Designing a minibinder against a Cupriavidus HAD domain protein

A phenylalanine on a target helix was the landmark of this site, its ring surrounded by binder side chains. The target was a HAD domain-containing protein from Cupriavidus, possibly just one domain of it, and the binder was a 69-residue miniprotein. All structures and changes in binding described here were computed, not measured.

Target sequence: MAATLYLGIDGVLHPRAISFTKGERLPKLRDAGHSLFENHLILERALEQCPHTVVIVHSWWVPLLGYRRTVEAIPERLRTRIIGATCRGNRRLPFALTSATTRREWLRQDILRRRPATPVLLDCDFCQVLSMLADSACVVDARMGLATIGAAERLVSLLQDANGSD

Starting binder sequence: MKSFSDFDPSLSEKENIEFVKELAKEFIKKGGSLAAFLEEAEKHFKDDPKLQDSFFTYLSKYLSQEFFQ

Backbone model:
Amino acid sequence: MAATLYLGIDGVLHPRAISFTKGERLPKLRDAGHSLFENHLILERALEQCPHTVVIVHSWWVPLLGYRRTVEAIPERLRTRIIGATCRGNRRLPFALTSATTRREWLRQDILRRRPATPVLLDCDFCQVLSMLADSACVVDARMGLATIGAAERLVSLLQDANGSD
Amino acid sequence: MKSFSDFDPSLSEKENIEFVKELAKEFIKKGGSLAAFLEEAEKHFKDDPKLQDSFFTYLSKYLSQEFFQ
Repeated sequence: MAATLYLGIDGVLHPRAISFTKGERLPKLRDAGHSLFENHLILERALEQCPHTVVIVHSWWVPLLGYRRTVEAIPERLRTRIIGATCRGNRRLPFALTSATTRREWLRQDILRRRPATPVLLDCDFCQVLSMLADSACVVDARMGLATIGAAERLVSLLQDANGSD
Repeated sequence: MKSFSDFDPSLSEKENIEFVKELAKEFIKKGGSLAAFLEEAEKHFKDDPKLQDSFFTYLSKYLSQEFFQ
């Protein structure tokens, strides 16, 4: 049984403070001295210890850039684990209501739709911790992301408990 | 003696963070867990997603201060 990792991008793989600009291919970090996806090796190493874990992208990157462009921007070794996103973009309803909805609601709706047996959350925002995820959430500091002390170990622990003994 | 129905999002950010903080602390003091607190908040606000989101936004700000500051 594979864990399903709901993966935040901003505040996890790099600092949270980014800007999306219309017409630009990628958002820009507002924090000097940092790079997009700078924490990717930490996540890659964690997922190597959990080879059956699949990834659901949980980020504003998806509705703003599109799913395909978002996945293509993510480092290759992480990309192969991605099977979907909490917000896939829908021309009729989600876009018409985006100002009235939040990532928390996308997460809740994806879990209801996908019905993962063992969901695990990795995000920088405690607002994303649904009650059903209270014991399976890895919340990191929004500036440090996965470099937060103890975060990688907690993530591996949650993913290994969710996968059970293989 | 605070309850979820006392939450007033029209108050200042500081007042709302303090309200959520005190509500969570009281719940834990009475033997509750964080998971149970989240569940009760979700149930209380389930018919008002906008109010629920507001409540959890302030809770998130409090918890971030508690864990990372």

In the starting model, Ser60, Leu63, Phe67 and Phe68 of the binder's third helix gathered around that ring, the target's Phe126. Earlier in the same helix, Asp53 met the target's Thr102, and Phe56 lay against its Arg104 and Cys127. From the binder's second helix, Leu38 and Glu42 reached the target's Ser131, with Glu42 also pairing with Arg104. Each candidate was made by changing the best design so far and was judged against it.

1. Ser3Lys + Gln52Glu changed a loop residue and a third-helix residue, neither in steady contact with the target. The resulting binder was a stronger predicted hit than the starting design, and both changes were kept. Lys3 still made no lasting contact, but Glu52 formed a salt bridge with the target's Arg108, despite lying near the like-charged Glu105. That charge pair is a plausible source of the gain, although neither change was tested alone.

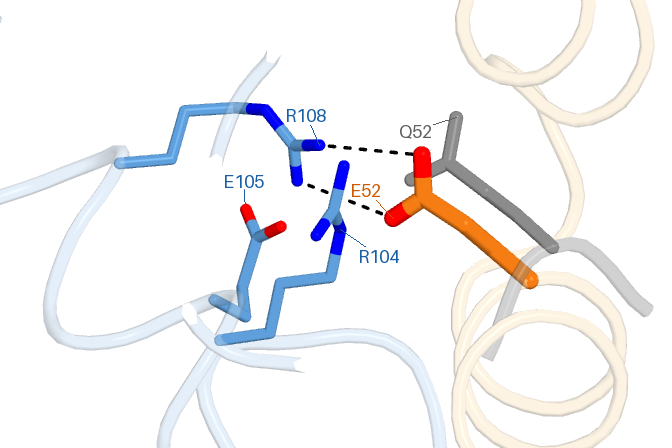
Gln52Glu near the target's Arg104, Glu105 and Arg108, with the old side chain gray, the new one orange and target residues blue. Dashes in these pictures mark polar contacts in a single prediction; the description keeps to bonds found in a majority of the models.

2. Asp53Glu + Phe56Leu + Ser64Thr altered third-helix residues that, respectively, rested on the target's Thr102, rested on Arg104 and grazed Phe126. The predicted effect on binding was strongly unfavorable, and the set was dropped. The binder could no longer be placed confidently. An aromatic ring can lie flat along an arginine as leucine cannot, but the other changes may have contributed.

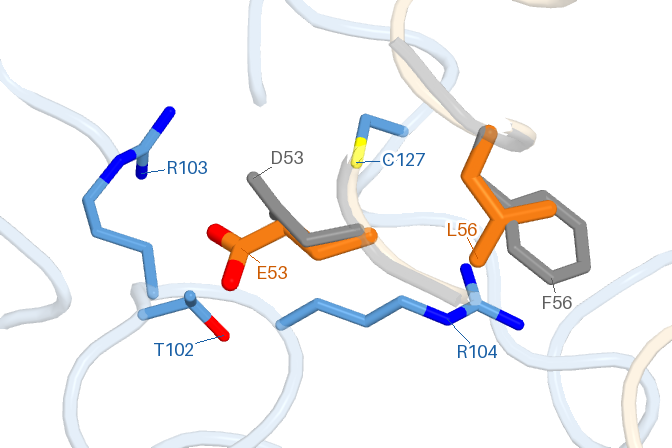
Phe56Leu and Asp53Glu near the target's Thr102, Arg104 and Cys127.

3. Thr57Leu + Leu63Phe enlarged two third-helix side chains, the first just brushing the target's Cys127 and the second lying against Phe126. These changes were predicted to hurt binding and were discarded. No reliable bound structure emerged. Either larger side chain might have crowded the helix away from the target.

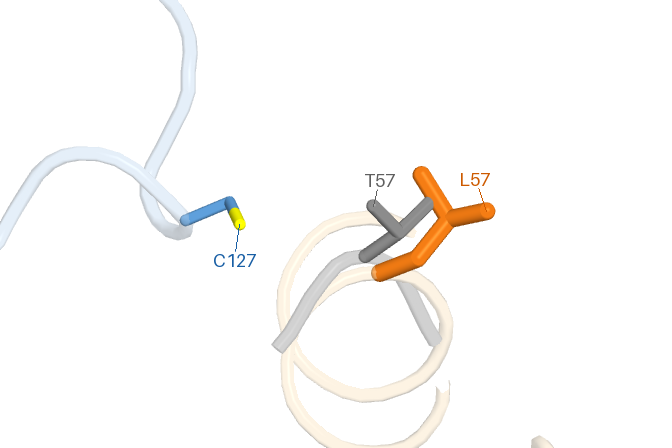
Thr57Leu beside the target's Cys127.

4. Glu42Lys + Glu52Pro + Asp53Asn replaced three acidic residues. Glu42 had paired with the target's Arg104 and hydrogen-bonded to Ser131, Glu52 had paired with Arg108, and Asp53 had touched Thr102. When these changes went in, predicted affinity fell sharply, so they were not kept. The binder's position became uncertain. Lysine would probably repel the arginine that glutamate had attracted, while proline removed a charge and could have disturbed the third helix.

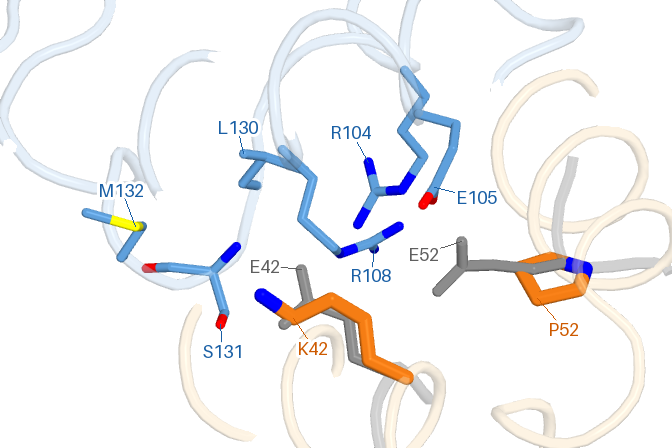
Glu42Lys and Glu52Pro near the target's Arg104, Arg108 and Ser131.

5. Asp53Asn, on its own, exchanged the carboxylate next to the target's Thr102 for a neutral amide of similar shape. With this change the binder was expected to bind more strongly, and it became the best design so far. Asn53 rested on Thr102 just as aspartate had, so the contacts did not explain the gain. The result did suggest that the other two changes had caused the loss in candidate 4.

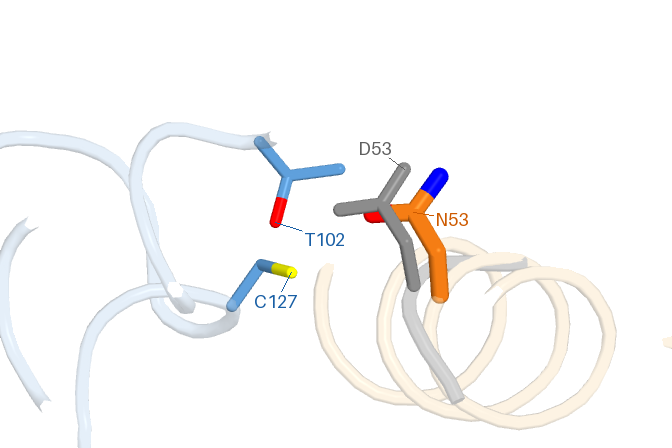
Asp53Asn near the target's Thr102 and Cys127.

6. Leu63Ala + Phe67Pro changed two residues late in the third helix, both packed against the target's Phe126. The prediction flagged this candidate as probably much looser than the best design so far, and it was set aside. It had no dependable docking arrangement. Both replacements took away nonpolar surface that had covered the ring, and proline, lacking a backbone NH, may also have frayed the helix.

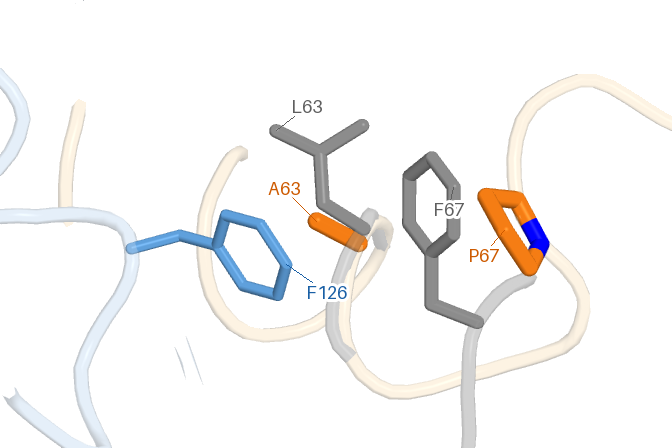
Leu63Ala and Phe67Pro beside the target's Phe126.

7. Leu38Glu put an acid in place of the second-helix leucine that lay against the target's Ser131. This binder was a far weaker predicted hit than the best design so far and was rejected. No confident complex was obtained, and here a single change was responsible. The target's nearby Val129, Leu130 and Ala134 are nonpolar, so a carboxylate probably gave up water there with little in return.

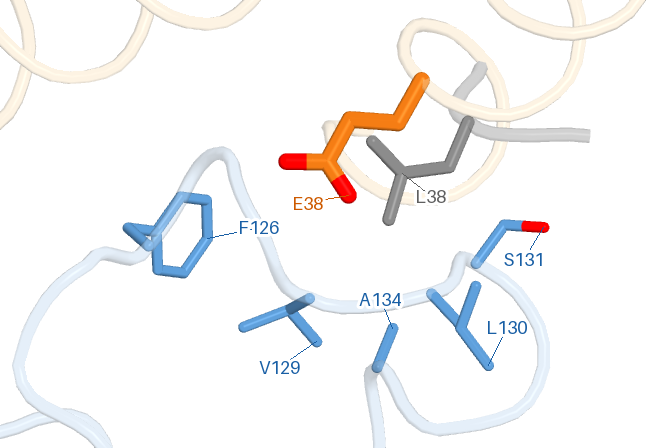
Leu38Glu among the target's Phe126, Val129, Leu130, Ser131 and Ala134.

8. Leu38Ile + Phe56Leu + Ser64Glu changed the residues lying on the target's Ser131 and Arg104, along with the serine at the edge of Phe126. The computed effect was highly unfavorable, and none was retained. The binding geometry was left unresolved. Phe56Leu had now appeared in two large losses, which made it a suspect, but reshaping position 38 or adding charge near the target's ring could also have mattered.

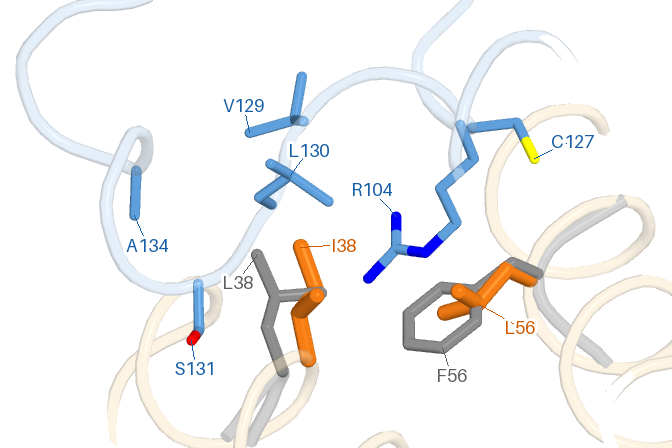
Leu38Ile and Phe56Leu near the target's Arg104, Cys127 and Ser131.

9. Glu39Arg + Phe56Lys introduced positive charge at a second-helix position that grazed the target's Ser131 and at the position whose ring lay on Arg104. The pair was predicted to hurt binding badly and went no further. The model gave no trustworthy placement. Like leucine, lysine lacked the flat face of Phe56, and it would also have brought a like charge toward the target's arginine.

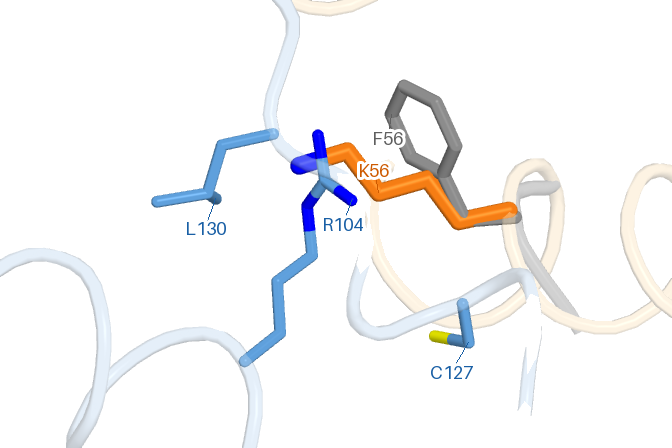
Phe56Lys near the target's Arg104, Cys127 and Leu130.

10. Thr57Ser + Gln69Gly trimmed the threonine that brushed the target's Cys127 and the binder's terminal glutamine, which had no steady partner. With these changes in place, predicted affinity rose, and both were carried forward. Ser57 still only brushed Cys127, and Gly69 grazed the target's Arg143. Elsewhere, Glu52 gained a salt bridge to the target's Arg104, and Phe56 settled against Cys127 again. A smaller residue at 57 may have let the helix seat better, consistent with candidate 3, though neither change was isolated.

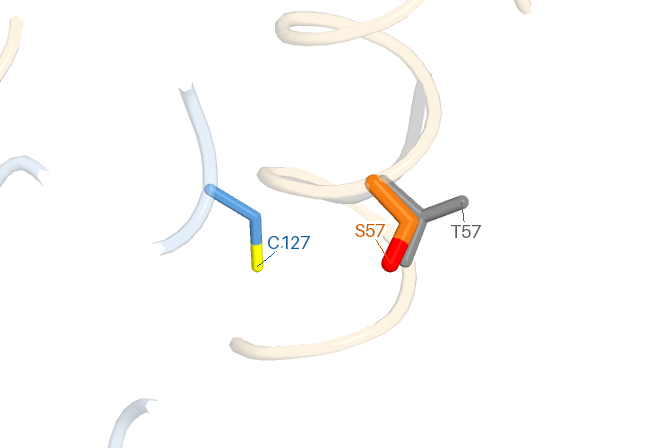
Thr57Ser beside the target's Cys127.

11. Leu34Glu + Leu38Ile changed two second-helix leucines, the first without steady target contact and the second resting on the target's Ser131. So changed, the binder was expected to bind much less strongly, and the pair was abandoned. Its position could not be established. Isoleucine branches closer to the backbone than leucine and may have fitted poorly, or Glu34 may have unsettled the binder's own fold.

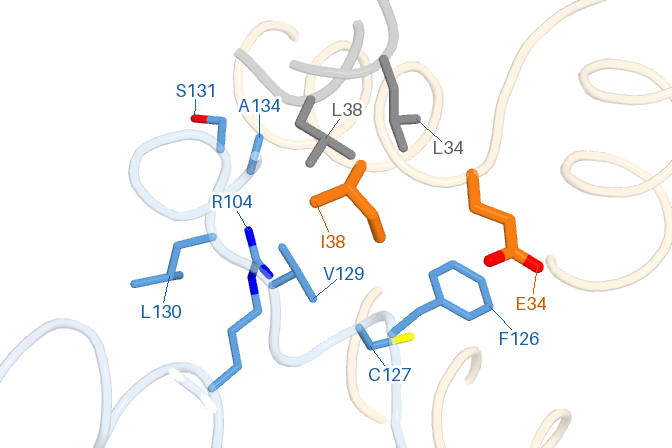
Leu38Ile and Leu34Glu near the target's Phe126, Val129 and Ser131.

12. Leu38Ile + Asn53Asp + Phe67Ile altered the residues touching the target's Ser131, Thr102 and Phe126, respectively. This candidate was flagged as likely to be far looser than the best design so far, which stayed in place. Each new side chain kept its predecessor's partner. The binder's Glu39 now packed against Ser131, while its Phe68 lost touch with the target's Val139. Such modest shifts did not explain so large a loss, although the isoleucines may have fitted the same neighbors less snugly.

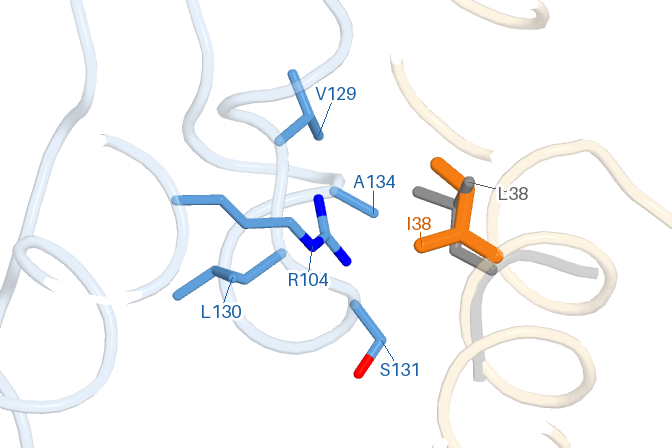
Leu38Ile near the target's Val129, Leu130, Ser131 and Ala134.

13. Glu42Asp + Leu63Ile shortened the acid that linked the target's Arg104 and Ser131, and reshaped the leucine on Phe126. The result was a much weaker predicted hit than the best design so far, and it was not pursued. No convincing complex was modelled. Aspartate kept the charge but, one methylene shorter, may not have reached both partners. Isoleucine may also have met the ring less well.

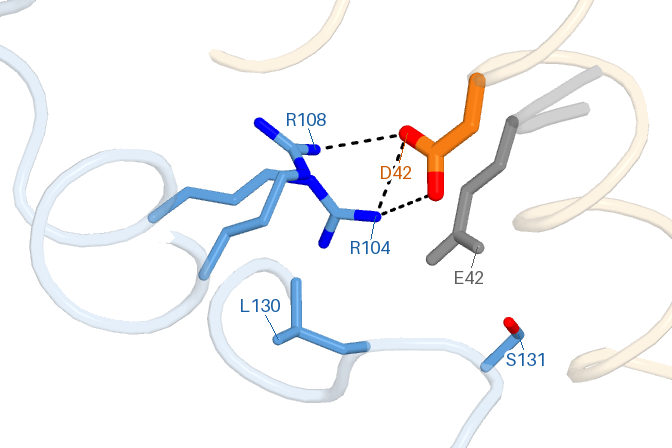
Glu42Asp near the target's Arg104, Arg108 and Ser131.

14. Leu38Ile + Glu42Asp made conservative changes to the second-helix residues that held the target's Ser131, one by packing and the other also by hydrogen bonds. The predicted effect was strongly unfavorable, and both were dropped. The binder again lacked a well-defined position. Either change could have been responsible, but keeping the same chemical classes was evidently not enough, which suggested that shape and reach mattered at this loop.

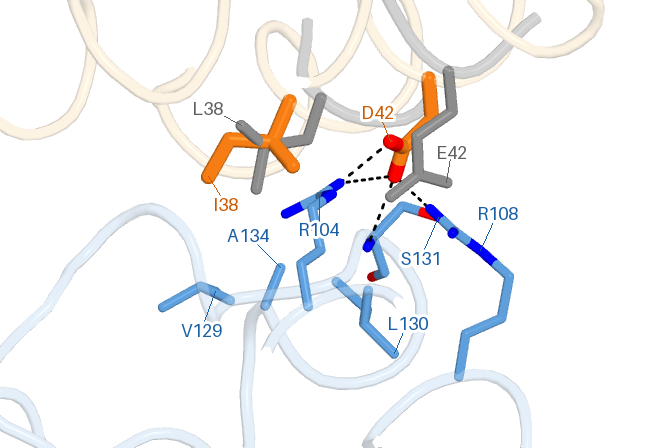
Glu42Asp and Leu38Ile near the target's Arg104, Val129 and Ser131.

15. Leu38Lys + Glu42Thr changed the same pair, the leucine on the target's Ser131 and the glutamate bridging Ser131 and Arg104. These changes were computed to hurt binding severely and were rejected. No bound arrangement could be trusted. Lysine would have put charge beside a largely nonpolar stretch of the target, and threonine, short and neutral, could not have kept the salt bridge.

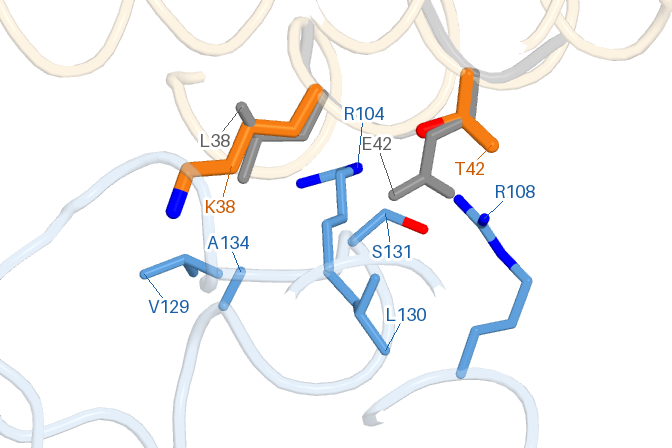
Leu38Lys and Glu42Thr near the target's Arg104, Val129 and Ser131.

16. Glu39Lys + Ala41Gly + Asn53Asp changed a residue grazing the target's Ser131, a second-helix alanine with no steady contact, and the asparagine on Thr102. When these were introduced, predicted affinity rose, and all were kept. Contacts at the changed positions stayed as they were. Elsewhere, Leu38 gained packing on the target's Val129 and Glu52 on its Arg104, while Ser60 lost a hydrogen bond to the backbone of the target's Cys127. A small repositioning may have helped, but no single change could be credited, particularly as asparagine had outperformed aspartate in candidate 5.

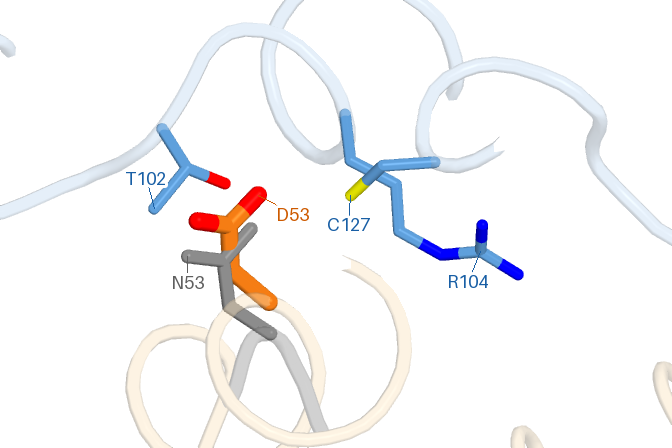
Asn53Asp near the target's Thr102, Arg104 and Cys127.

Candidate 16 was the best design overall, with a confidently modelled interface and far better predicted binding than the start. It carried Ser3Lys + Glu39Lys + Ala41Gly + Gln52Glu + Thr57Ser + Gln69Gly, position 53 having returned to aspartate.

Final binder sequence: MKKFSDFDPSLSEKENIEFVKELAKEFIKKGGSLAAFLKEGEKHFKDDPKLEDSFFSYLSKYLSQEFFG

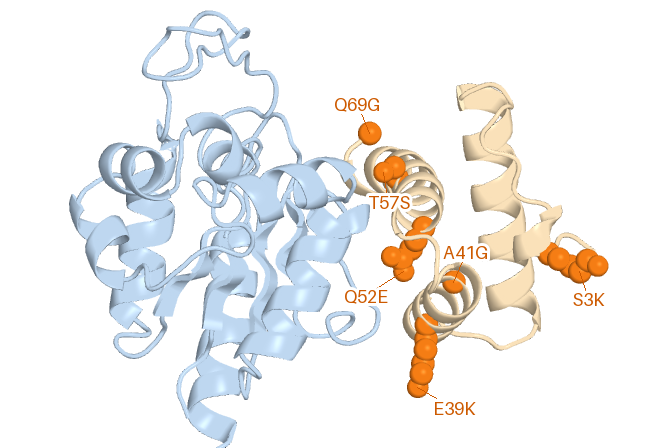
The final complex, with the target pale blue, the binder pale orange and side chains that differ from the start as orange spheres.

The predictions favored keeping the original core contacts and adjusting their edges. The target's Phe126 was best covered by the binder's Leu63, Phe67 and Phe68, the last also reaching the target's Val139, Val140, Asp141 and Thr148. The binder's small, polar Ser60 hydrogen-bonded to the target's Asp125 and the backbone of Phe126. Positions 60 and 68 were never varied, so their roles rested on the models alone.

Around the target's Arg104 and Arg108, the predictions favored glutamates at binder positions 42 and 52, with Glu42 also hydrogen-bonding to the target's Ser131, and a phenylalanine at 56 lying across Arg104 and Cys127. They favored leucine at 38 against the target's Val129 and Ser131, a small residue at 57, and asparagine or aspartate at 53, depending on the other changes present.

The clearest thing to avoid was an acid at binder position 38, the only predicted loss traced to a single change. Combined changes also argued against isoleucine or lysine there, a shorter or positive residue at 42, loss of the ring at 56, replacement of Leu63 or Phe67, and proline in the third helix.